Nanobody variants against the HTH-type transcriptional repressor YvoA

The target was the HTH-type transcriptional repressor YvoA from Eubacteriales.

Target sequence: MIILDYQDRRPIYEQITEKFRTLIYQGALPAGSRLPSVRQLAMELSINPNTIQRAYMTLEQEGLIYPVKGKGNFVAETQQIQEKSKEDFRKEFLELVRRGINTGMTEEELMTLVQKGYEEEQR

Starting nanobody, numbered sequentially along the chain: EVQLVESGGGLVQPGRSLTLSCAASGFTVKTAWMGWYRQAPGKQRELVAAILAVLIWIADSVKGRFTISRDNAKNSIYLQMNSLRPEDTALYYCAALVDLDSRKMYWGQGTQVTVSS

Structure prediction before any mutation:
Amino acid sequence: MIILDYQDRRPIYEQITEKFRTLIYQGALPAGSRLPSVRQLAMELSINPNTIQRAYMTLEQEGLIYPVKGKGNFVAETQQIQEKSKEDFRKEFLELVRRGINTGMTEEELMTLVQKGYEEEQR
Amino acid sequence: EVQLVESGGGLVQPGRSLTLSCAASGFTVKTAWMGWYRQAPGKQRELVAAILAVLIWIADSVKGRFTISRDNAKNSIYLQMNSLRPEDTALYYCAALVDLDSRKMYWGQGTQVTVSS
């Protein structure tokens, strides 16, 4: 079951969208995986089916899932997903770098954080 | 602290069965994405099976032979491996995505499965 965070100020449909993005991005839902039906997921989360429908439409518009008539929604093939994920990451990272510069962080400090991040992931 | 501890690996003959266990601590398996990966020598790590709530994914290469299950009371997941083949020989890892927003994957140390005569 996908867990909603009611302390998160984002609309529920955005939370659902982001959680599926993470599952797809990390390979937790491999290409060709079937997503739960709109009805099933809405029942499990006790929310309006239109909220799930909106989340799935957003994922489809982003190229992360594709519908198959009569069969449901499926995770899209990997190369385009990987490039889209990297593109989105680049944008977010540059925004963080810009904020770091505005707070007085040096290039050296930011590069050290990058190295630290790789070291922690190897543990 | 998040910890994952695999057990149940070993040497088995082709056609036999094994059950792998992964005991989790520091989080609740009921609400996490949990998966089994395997890595054979010289190959990349591949996802074999995963569970999130009622959603189960099984890799095509083991579909019909492997199943994944969860025991919330023991805070554990299992990989039931039936009809084992030499190509299933690998180091098997338990993995978890505890907080999907952080995108951090936690890994166990692995348990060896060797399928040979």

Every structure and binding outcome here came from computed predictions, not from measurements.

The first design was Trp57Phe, in the binder's CDR2. The starting nanobody could not be placed reliably on the target, so Trp57 had no assignable contacts. The variant scored about level with it and was not kept. Phe57 was modelled against target Pro30, without any clear benefit.

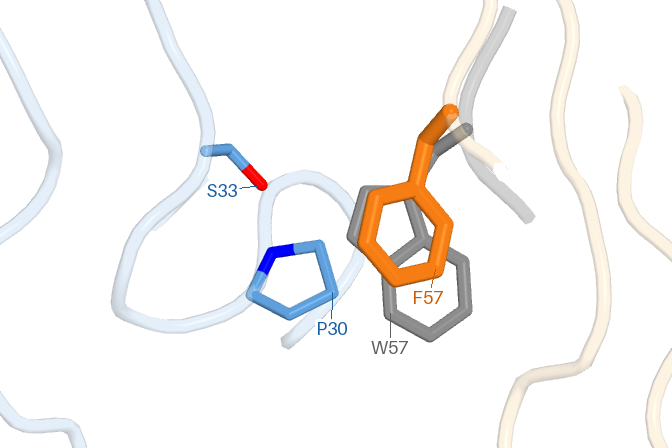
Trp57Phe near target Pro30 and Ser33, with the old side chain in gray, the new one in orange and target residues in blue. Each close-up shows one of several predicted models, with close polar atoms joined by dashes; some don't hold up in repeat predictions, and the text doesn't count them.

Thr31Glu + Val54Ser changed CDR1 and CDR2 of the same start, again with no dependable contacts for the old residues. Predicted affinity was higher, and this became the parent, the best design so far and the base for further mutations. Ser54 hydrogen-bonded to target Glu44, while Glu31 only grazed target Met1. A hydroxyl probably suited that acidic neighbor better than valine did, though neither mutation was tested alone.

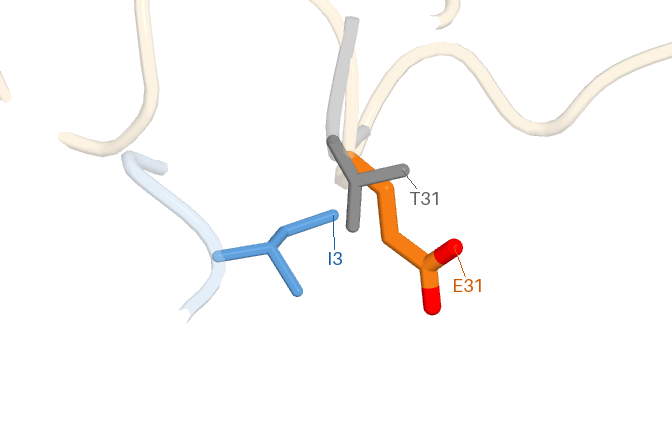
Thr31Glu beside target Ile3.

Leu97Gln + Leu100Glu altered CDR3. Leu97 had rested on target Gln26, and Leu100 had lain against Lys19, Thr22 and Leu23 of the same target helix, its backbone hydrogen-bonded to Thr22. The pair ranked far worse than the parent and was dropped. No reliable binding mode remained, plausibly because polar side chains are costly to bury where leucines had fitted.

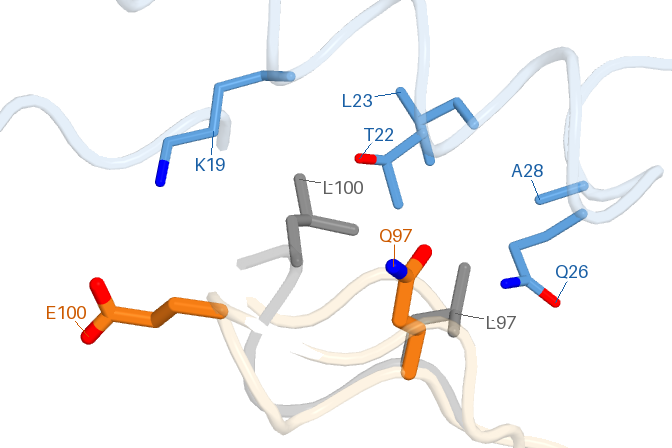
Leu97Gln + Leu100Glu laid onto the parent's pose, with target Lys19, Thr22, Leu23, Gln26 and Ala28.

In Leu55Ile + Asp101Glu, the old CDR2 leucine had touched target Pro36, and the CDR3 aspartate had formed a salt bridge with target Lys19. The score was essentially unchanged, so the parent stayed. Ile55 still met Pro36, but Glu101 found no lasting partner. Binder Trp57 gained a hydrogen bond to the backbone of target Arg34, while binder Leu100 lost its backbone bond to target Thr22, so gains and losses may have cancelled.

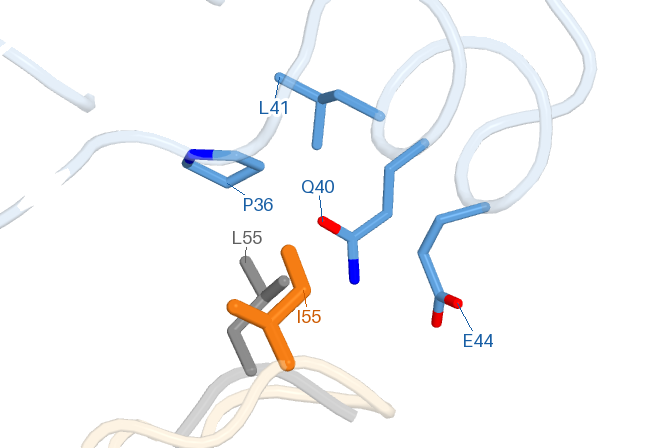
Leu55Ile with target Pro36, Gln40, Leu41 and Glu44.

Arg103Pro replaced a CDR3 arginine that had formed a salt bridge with target Glu18, touched and hydrogen-bonded to target Thr22, and bonded through its backbone to target Gln26. This design scored above the parent and replaced it. Pro103 sat against Thr22 and Gln26, while the arginine's polar contacts and binder Leu100's backbone bond to Thr22 were gone. The contacts alone did not explain the gain; proline may have stiffened the loop in a suitable shape.

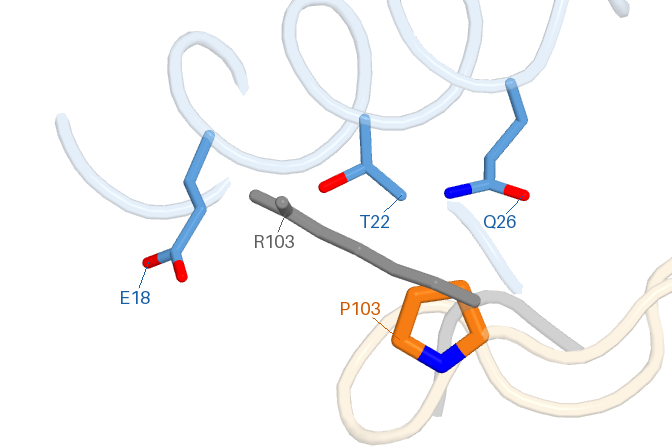
Arg103Pro beside target Glu18, Thr22 and Gln26.

Trp57Tyr + Met105Ser came next. In the new parent, Trp57 had leaned on target Ser33, and Met105 in CDR3 had just reached target Gln26. The result was inferior by the score and was set aside. Tyr57 met target Pro30, and Ser105 had no persistent contact. Serine may have been too short to reach the target, but the two effects could not be separated.

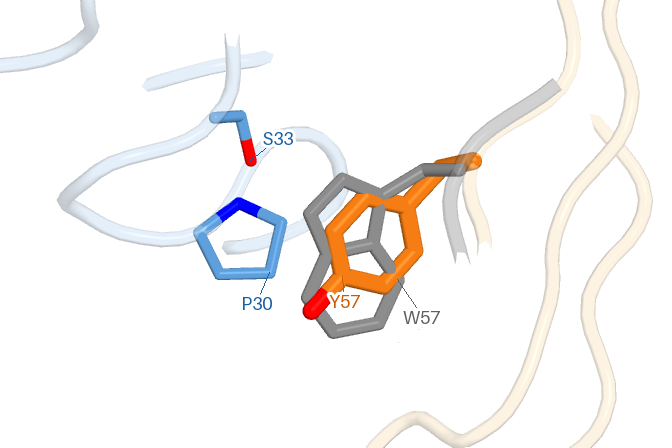
Trp57Tyr near target Pro30 and Ser33.

Ser54Leu + Leu97Tyr + Leu100Tyr changed the serine bonded to target Glu44, the leucine on target Gln26, and the leucine now nestled among target Ile2, Lys19, Thr22 and Leu23. Predicted affinity was much lower, and the parent was retained. The model gave no trustworthy complex. Losing the hydroxyl and crowding the target helix with large rings were both possible causes.

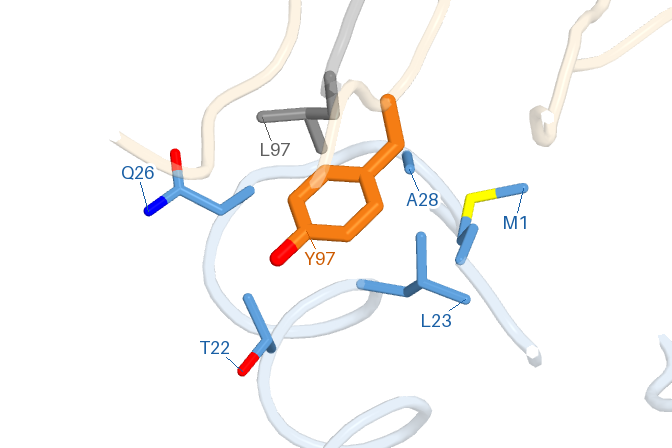
Leu97Tyr with target Met1, Thr22, Leu23, Gln26 and Ala28.

With Trp57Asn + Pro103Tyr, the outgoing tryptophan had contacted target Ser33, and the proline target Thr22 and Gln26. This design scored far below the parent and was discarded. It could not be placed with confidence. Removing the aromatic surface at 57, exchanging the compact proline for a bulky residue, or both could have been responsible.

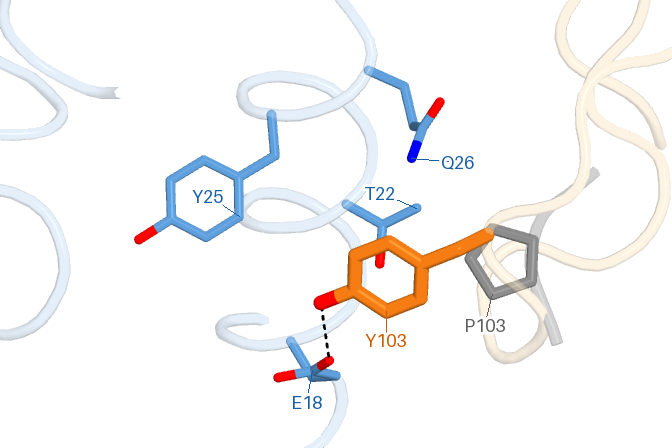
Pro103Tyr near target Glu18, Thr22, Tyr25 and Gln26.

Asp101Arg reversed the charge of a residue that had formed salt bridges with target Arg10 and Lys19 while sitting near the like-charged target Glu18. The ranking hardly moved, and Asp101 stayed. Arg101 held no steady contact, which suggested that those salt bridges contributed little overall, perhaps because repulsion from Glu18 offset them.

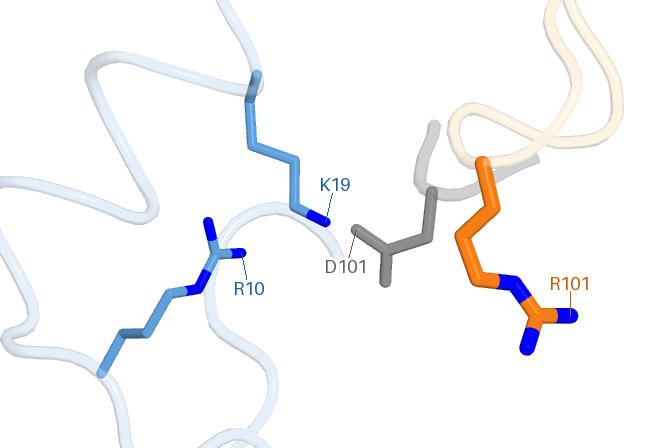
Asp101Arg with target Arg10 and Lys19.

Leu52Phe + Leu97Ile exchanged hydrophobic residues in CDR2 and CDR3, where Leu52 had lain on target Ile2 and Ile3, and Leu97 on target Gln26. It ranked far worse and was not carried forward. The binder shifted: Phe52 met target Met1, Ile2 and Leu23, Ile97 stayed on Gln26, and binder Leu100 lost target Ile2. The larger ring may have displaced the binder, although the branched isoleucine could also have contributed.

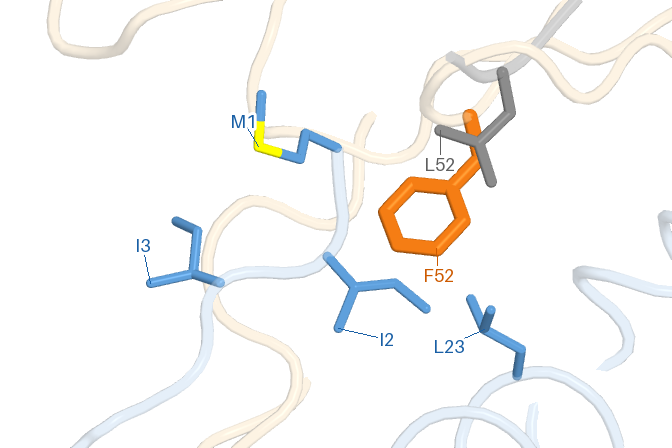
Leu52Phe among target Met1, Ile2, Ile3 and Leu23.

Leu52Tyr + Trp57Tyr + Leu100Ile involved the binder's contacts with target Ile2 and Ile3, with target Ser33, and with the target patch of Ile2, Lys19, Thr22 and Leu23, respectively. By the score it was greatly inferior, leaving the parent in place. No credible pose emerged. Tyr57 had been compatible with a defined pose earlier, so altered shape at 52 or 100 seemed the likelier cause.

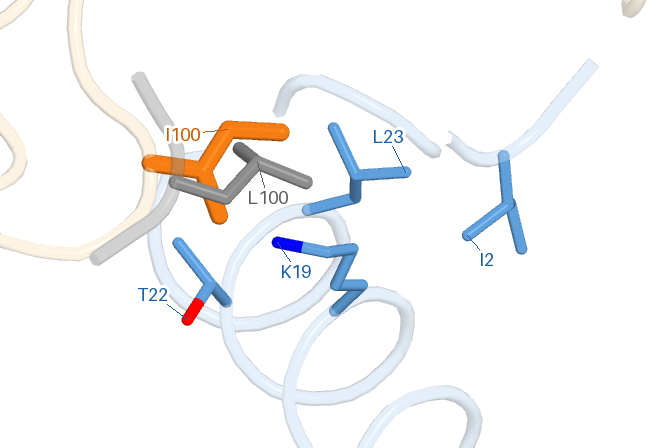
Leu100Ile with target Ile2, Lys19, Thr22 and Leu23.

Glu31Asp shortened a CDR1 side chain that had only brushed target Ile2. Predicted affinity was about the same, and Glu31 was kept. Asp31 made the same glancing contact, so the length of this acidic side chain apparently mattered little.

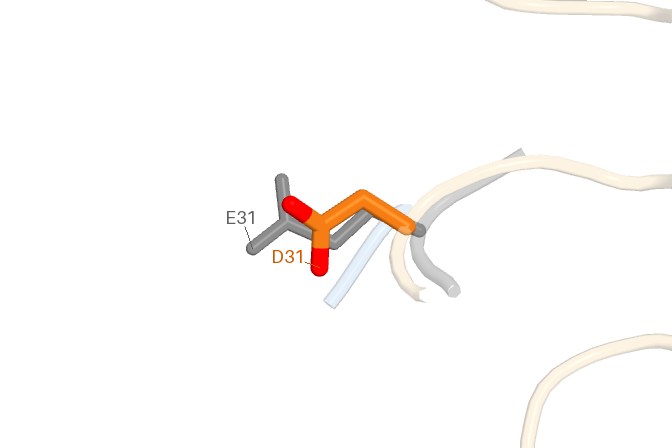
Glu31Asp, with no target residue close enough to be drawn.

In Ala53Val + Leu55Gln + Leu100Tyr, the CDR2 alanine had touched target Met1, Leu55 target Pro36, and Leu100 its usual patch. The design scored below the parent and was dropped. In a shifted pose, Val53 met target Pro36 and Glu44, Gln55 lay along target Arg34, Leu35 and Pro36, and Tyr100 merely skimmed target Lys19. Binder Leu97 moved from target Gln26 to Leu23, binder Leu52 lost target Ile3, and binder Asp101 lost its bridge to Lys19. The new CDR2 contacts seemingly did not make up for those losses.

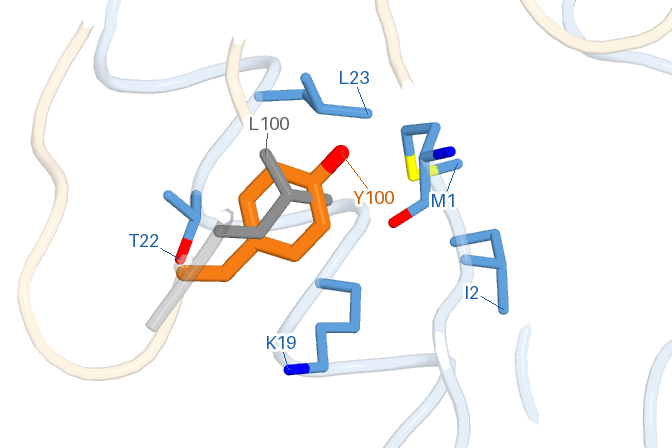
Leu100Tyr near target Met1, Ile2, Lys19, Thr22 and Leu23.

Leu55Lys + Leu100Arg put positive charges in place of the leucines on target Pro36 and on the patch around target Leu23. Predicted affinity was far lower, so neither was kept. The binder had no dependable placement. Both sites probably preferred less polar side chains, and arginine may also have been repelled by target Lys19.

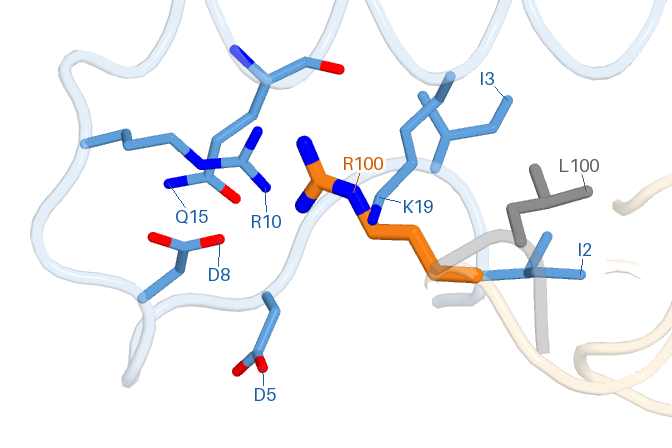
Leu100Arg laid onto the parent's pose, with target residues including Ile2, Asp5, Asp8, Arg10 and Lys19.

Leu100His changed only the leucine that had sat among target Ile2, Lys19, Thr22 and Leu23. It ranked worse, and the parent stood. His100 made no stable contact and the binder moved, with its framework Tyr37 now touching target Ala28 and hydrogen-bonding to that residue's backbone. Binder Leu52, Asp101 and Pro103 lost their respective contacts with target Ile3, Lys19 and Gln26. Such widespread change from one mutation suggested that Leu100 anchored the pose.

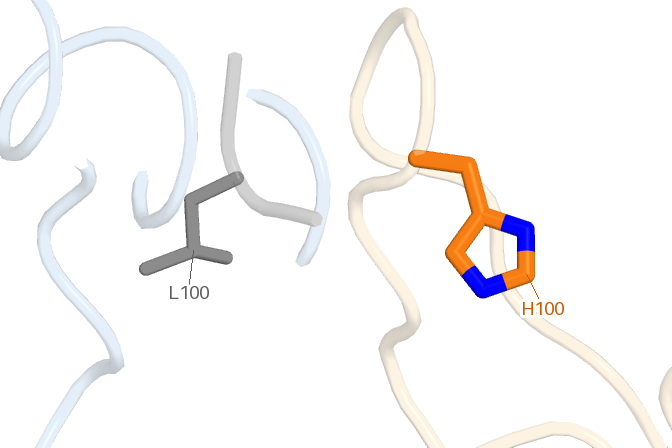
Leu100His with the old binder laid onto the new pose and no target residue close enough to be drawn.

Leu55Tyr + Trp57Tyr + Met105Arg replaced residues that had touched target Pro36, Ser33 and, faintly, Gln26, respectively. It scored far above the parent and took its place. Tyr55 spread across target Leu29, Ser33, Arg34 and Pro36 and hydrogen-bonded to Ser33. Tyr57 rested on target Pro30, and Arg105 hydrogen-bonded to the backbone of target Gln26. Elsewhere, binder Glu31 gained contact with target Met1 and a backbone-to-backbone hydrogen bond with target Ile2, and binder Ser54 reached target Gln40. Binder Ala53 and Leu97 let go of Met1 and Gln26.

The tyrosines probably suited this target loop because aromatic rings stack well on prolines, while arginine had the length to reach a backbone carbonyl. No mutation could be credited alone, and Tyr57 had also appeared in designs that ranked worse.

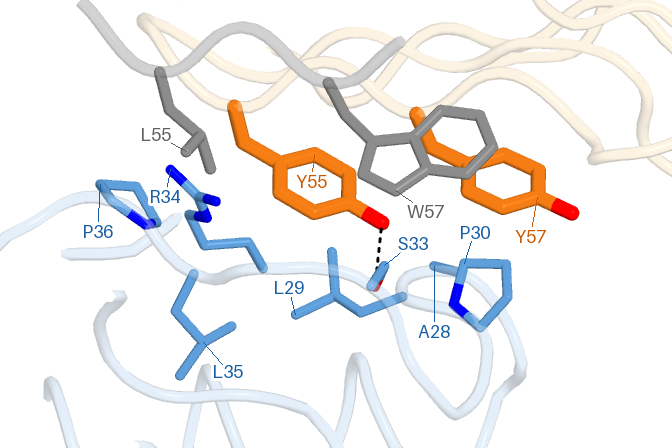
Leu55Tyr + Trp57Tyr along target residues including Leu29, Pro30, Ser33, Arg34 and Pro36.

Arg105Trp replaced the arginine bonded to the backbone of target Gln26. Predicted affinity was lower than the new parent's, so Arg105 stayed. Trp105 hydrogen-bonded to Gln26 and lay against it and target Ala28. Binder Ala53 regained target Met1, binder Ser54 traded packing for a hydrogen bond at target Gln40, and binder Tyr55 lost its packing on target Ser33. These contacts did not clearly explain the drop, though a flexible, charged donor may have fitted better than a rigid ring.

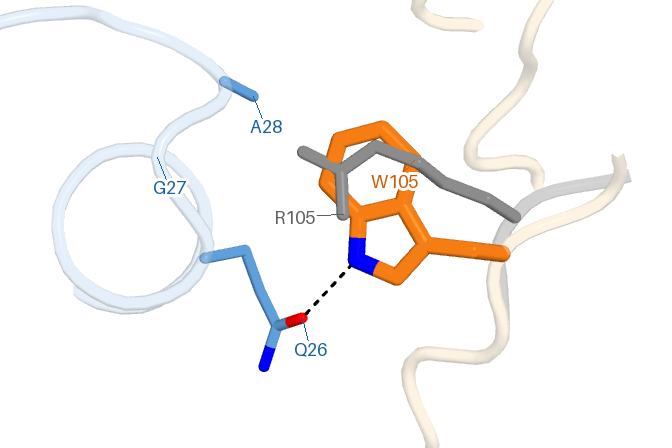
Arg105Trp beside target Gln26, Gly27 and Ala28.

The best design overall carried Thr31Glu + Val54Ser + Leu55Tyr + Trp57Tyr + Arg103Pro + Met105Arg. It ranked far better than the start, and its interface was predicted with confidence.

Final sequence: EVQLVESGGGLVQPGRSLTLSCAASGFTVKEAWMGWYRQAPGKQRELVAAILASYIYIADSVKGRFTISRDNAKNSIYLQMNSLRPEDTALYYCAALVDLDSPKRYWGQGTQVTVSS

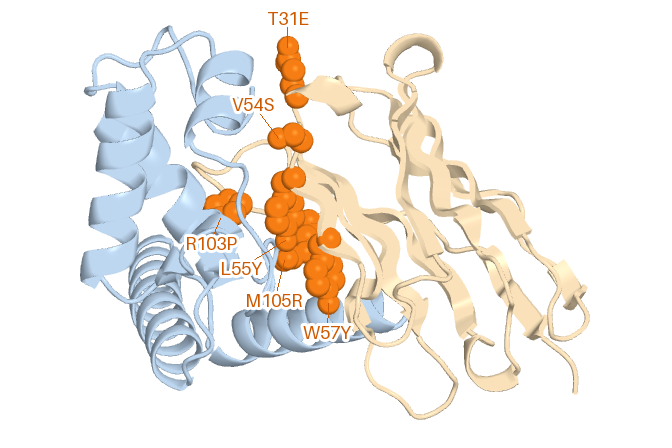
The whole final complex, with the target in pale blue, the binder in pale orange and side chains that differ from the start as orange spheres.

Against this target, the predictions favored a binder that covered both the helix around Leu23 and the loop from Ala28 to Pro36. On the helix, they favored leucine at binder position 100 for the patch of target Ile2, Lys19, Thr22 and Leu23, a compact proline at 103, and arginine at 105 reaching the backbone of target Gln26. Along the loop, they favored aromatic residues, with binder Tyr55 on target Pro36 and Ser33 and binder Tyr57 on target Pro30. The binder's unchanged Trp33, on target Leu23 and Ala28, and framework Leu47, on target Pro30, completed that surface. The best design also kept a small hydrogen-bond donor at 54 facing target Glu44.

Binder position 31 accepted either acidic residue, and the salt bridges at 101 appeared dispensable. The predictions disfavored every design that replaced binder Leu100, and tryptophan in place of Arg105. Aromatic rings at 52 and replacements of Leu97 also looked worth avoiding, although these were only tried alongside other mutations.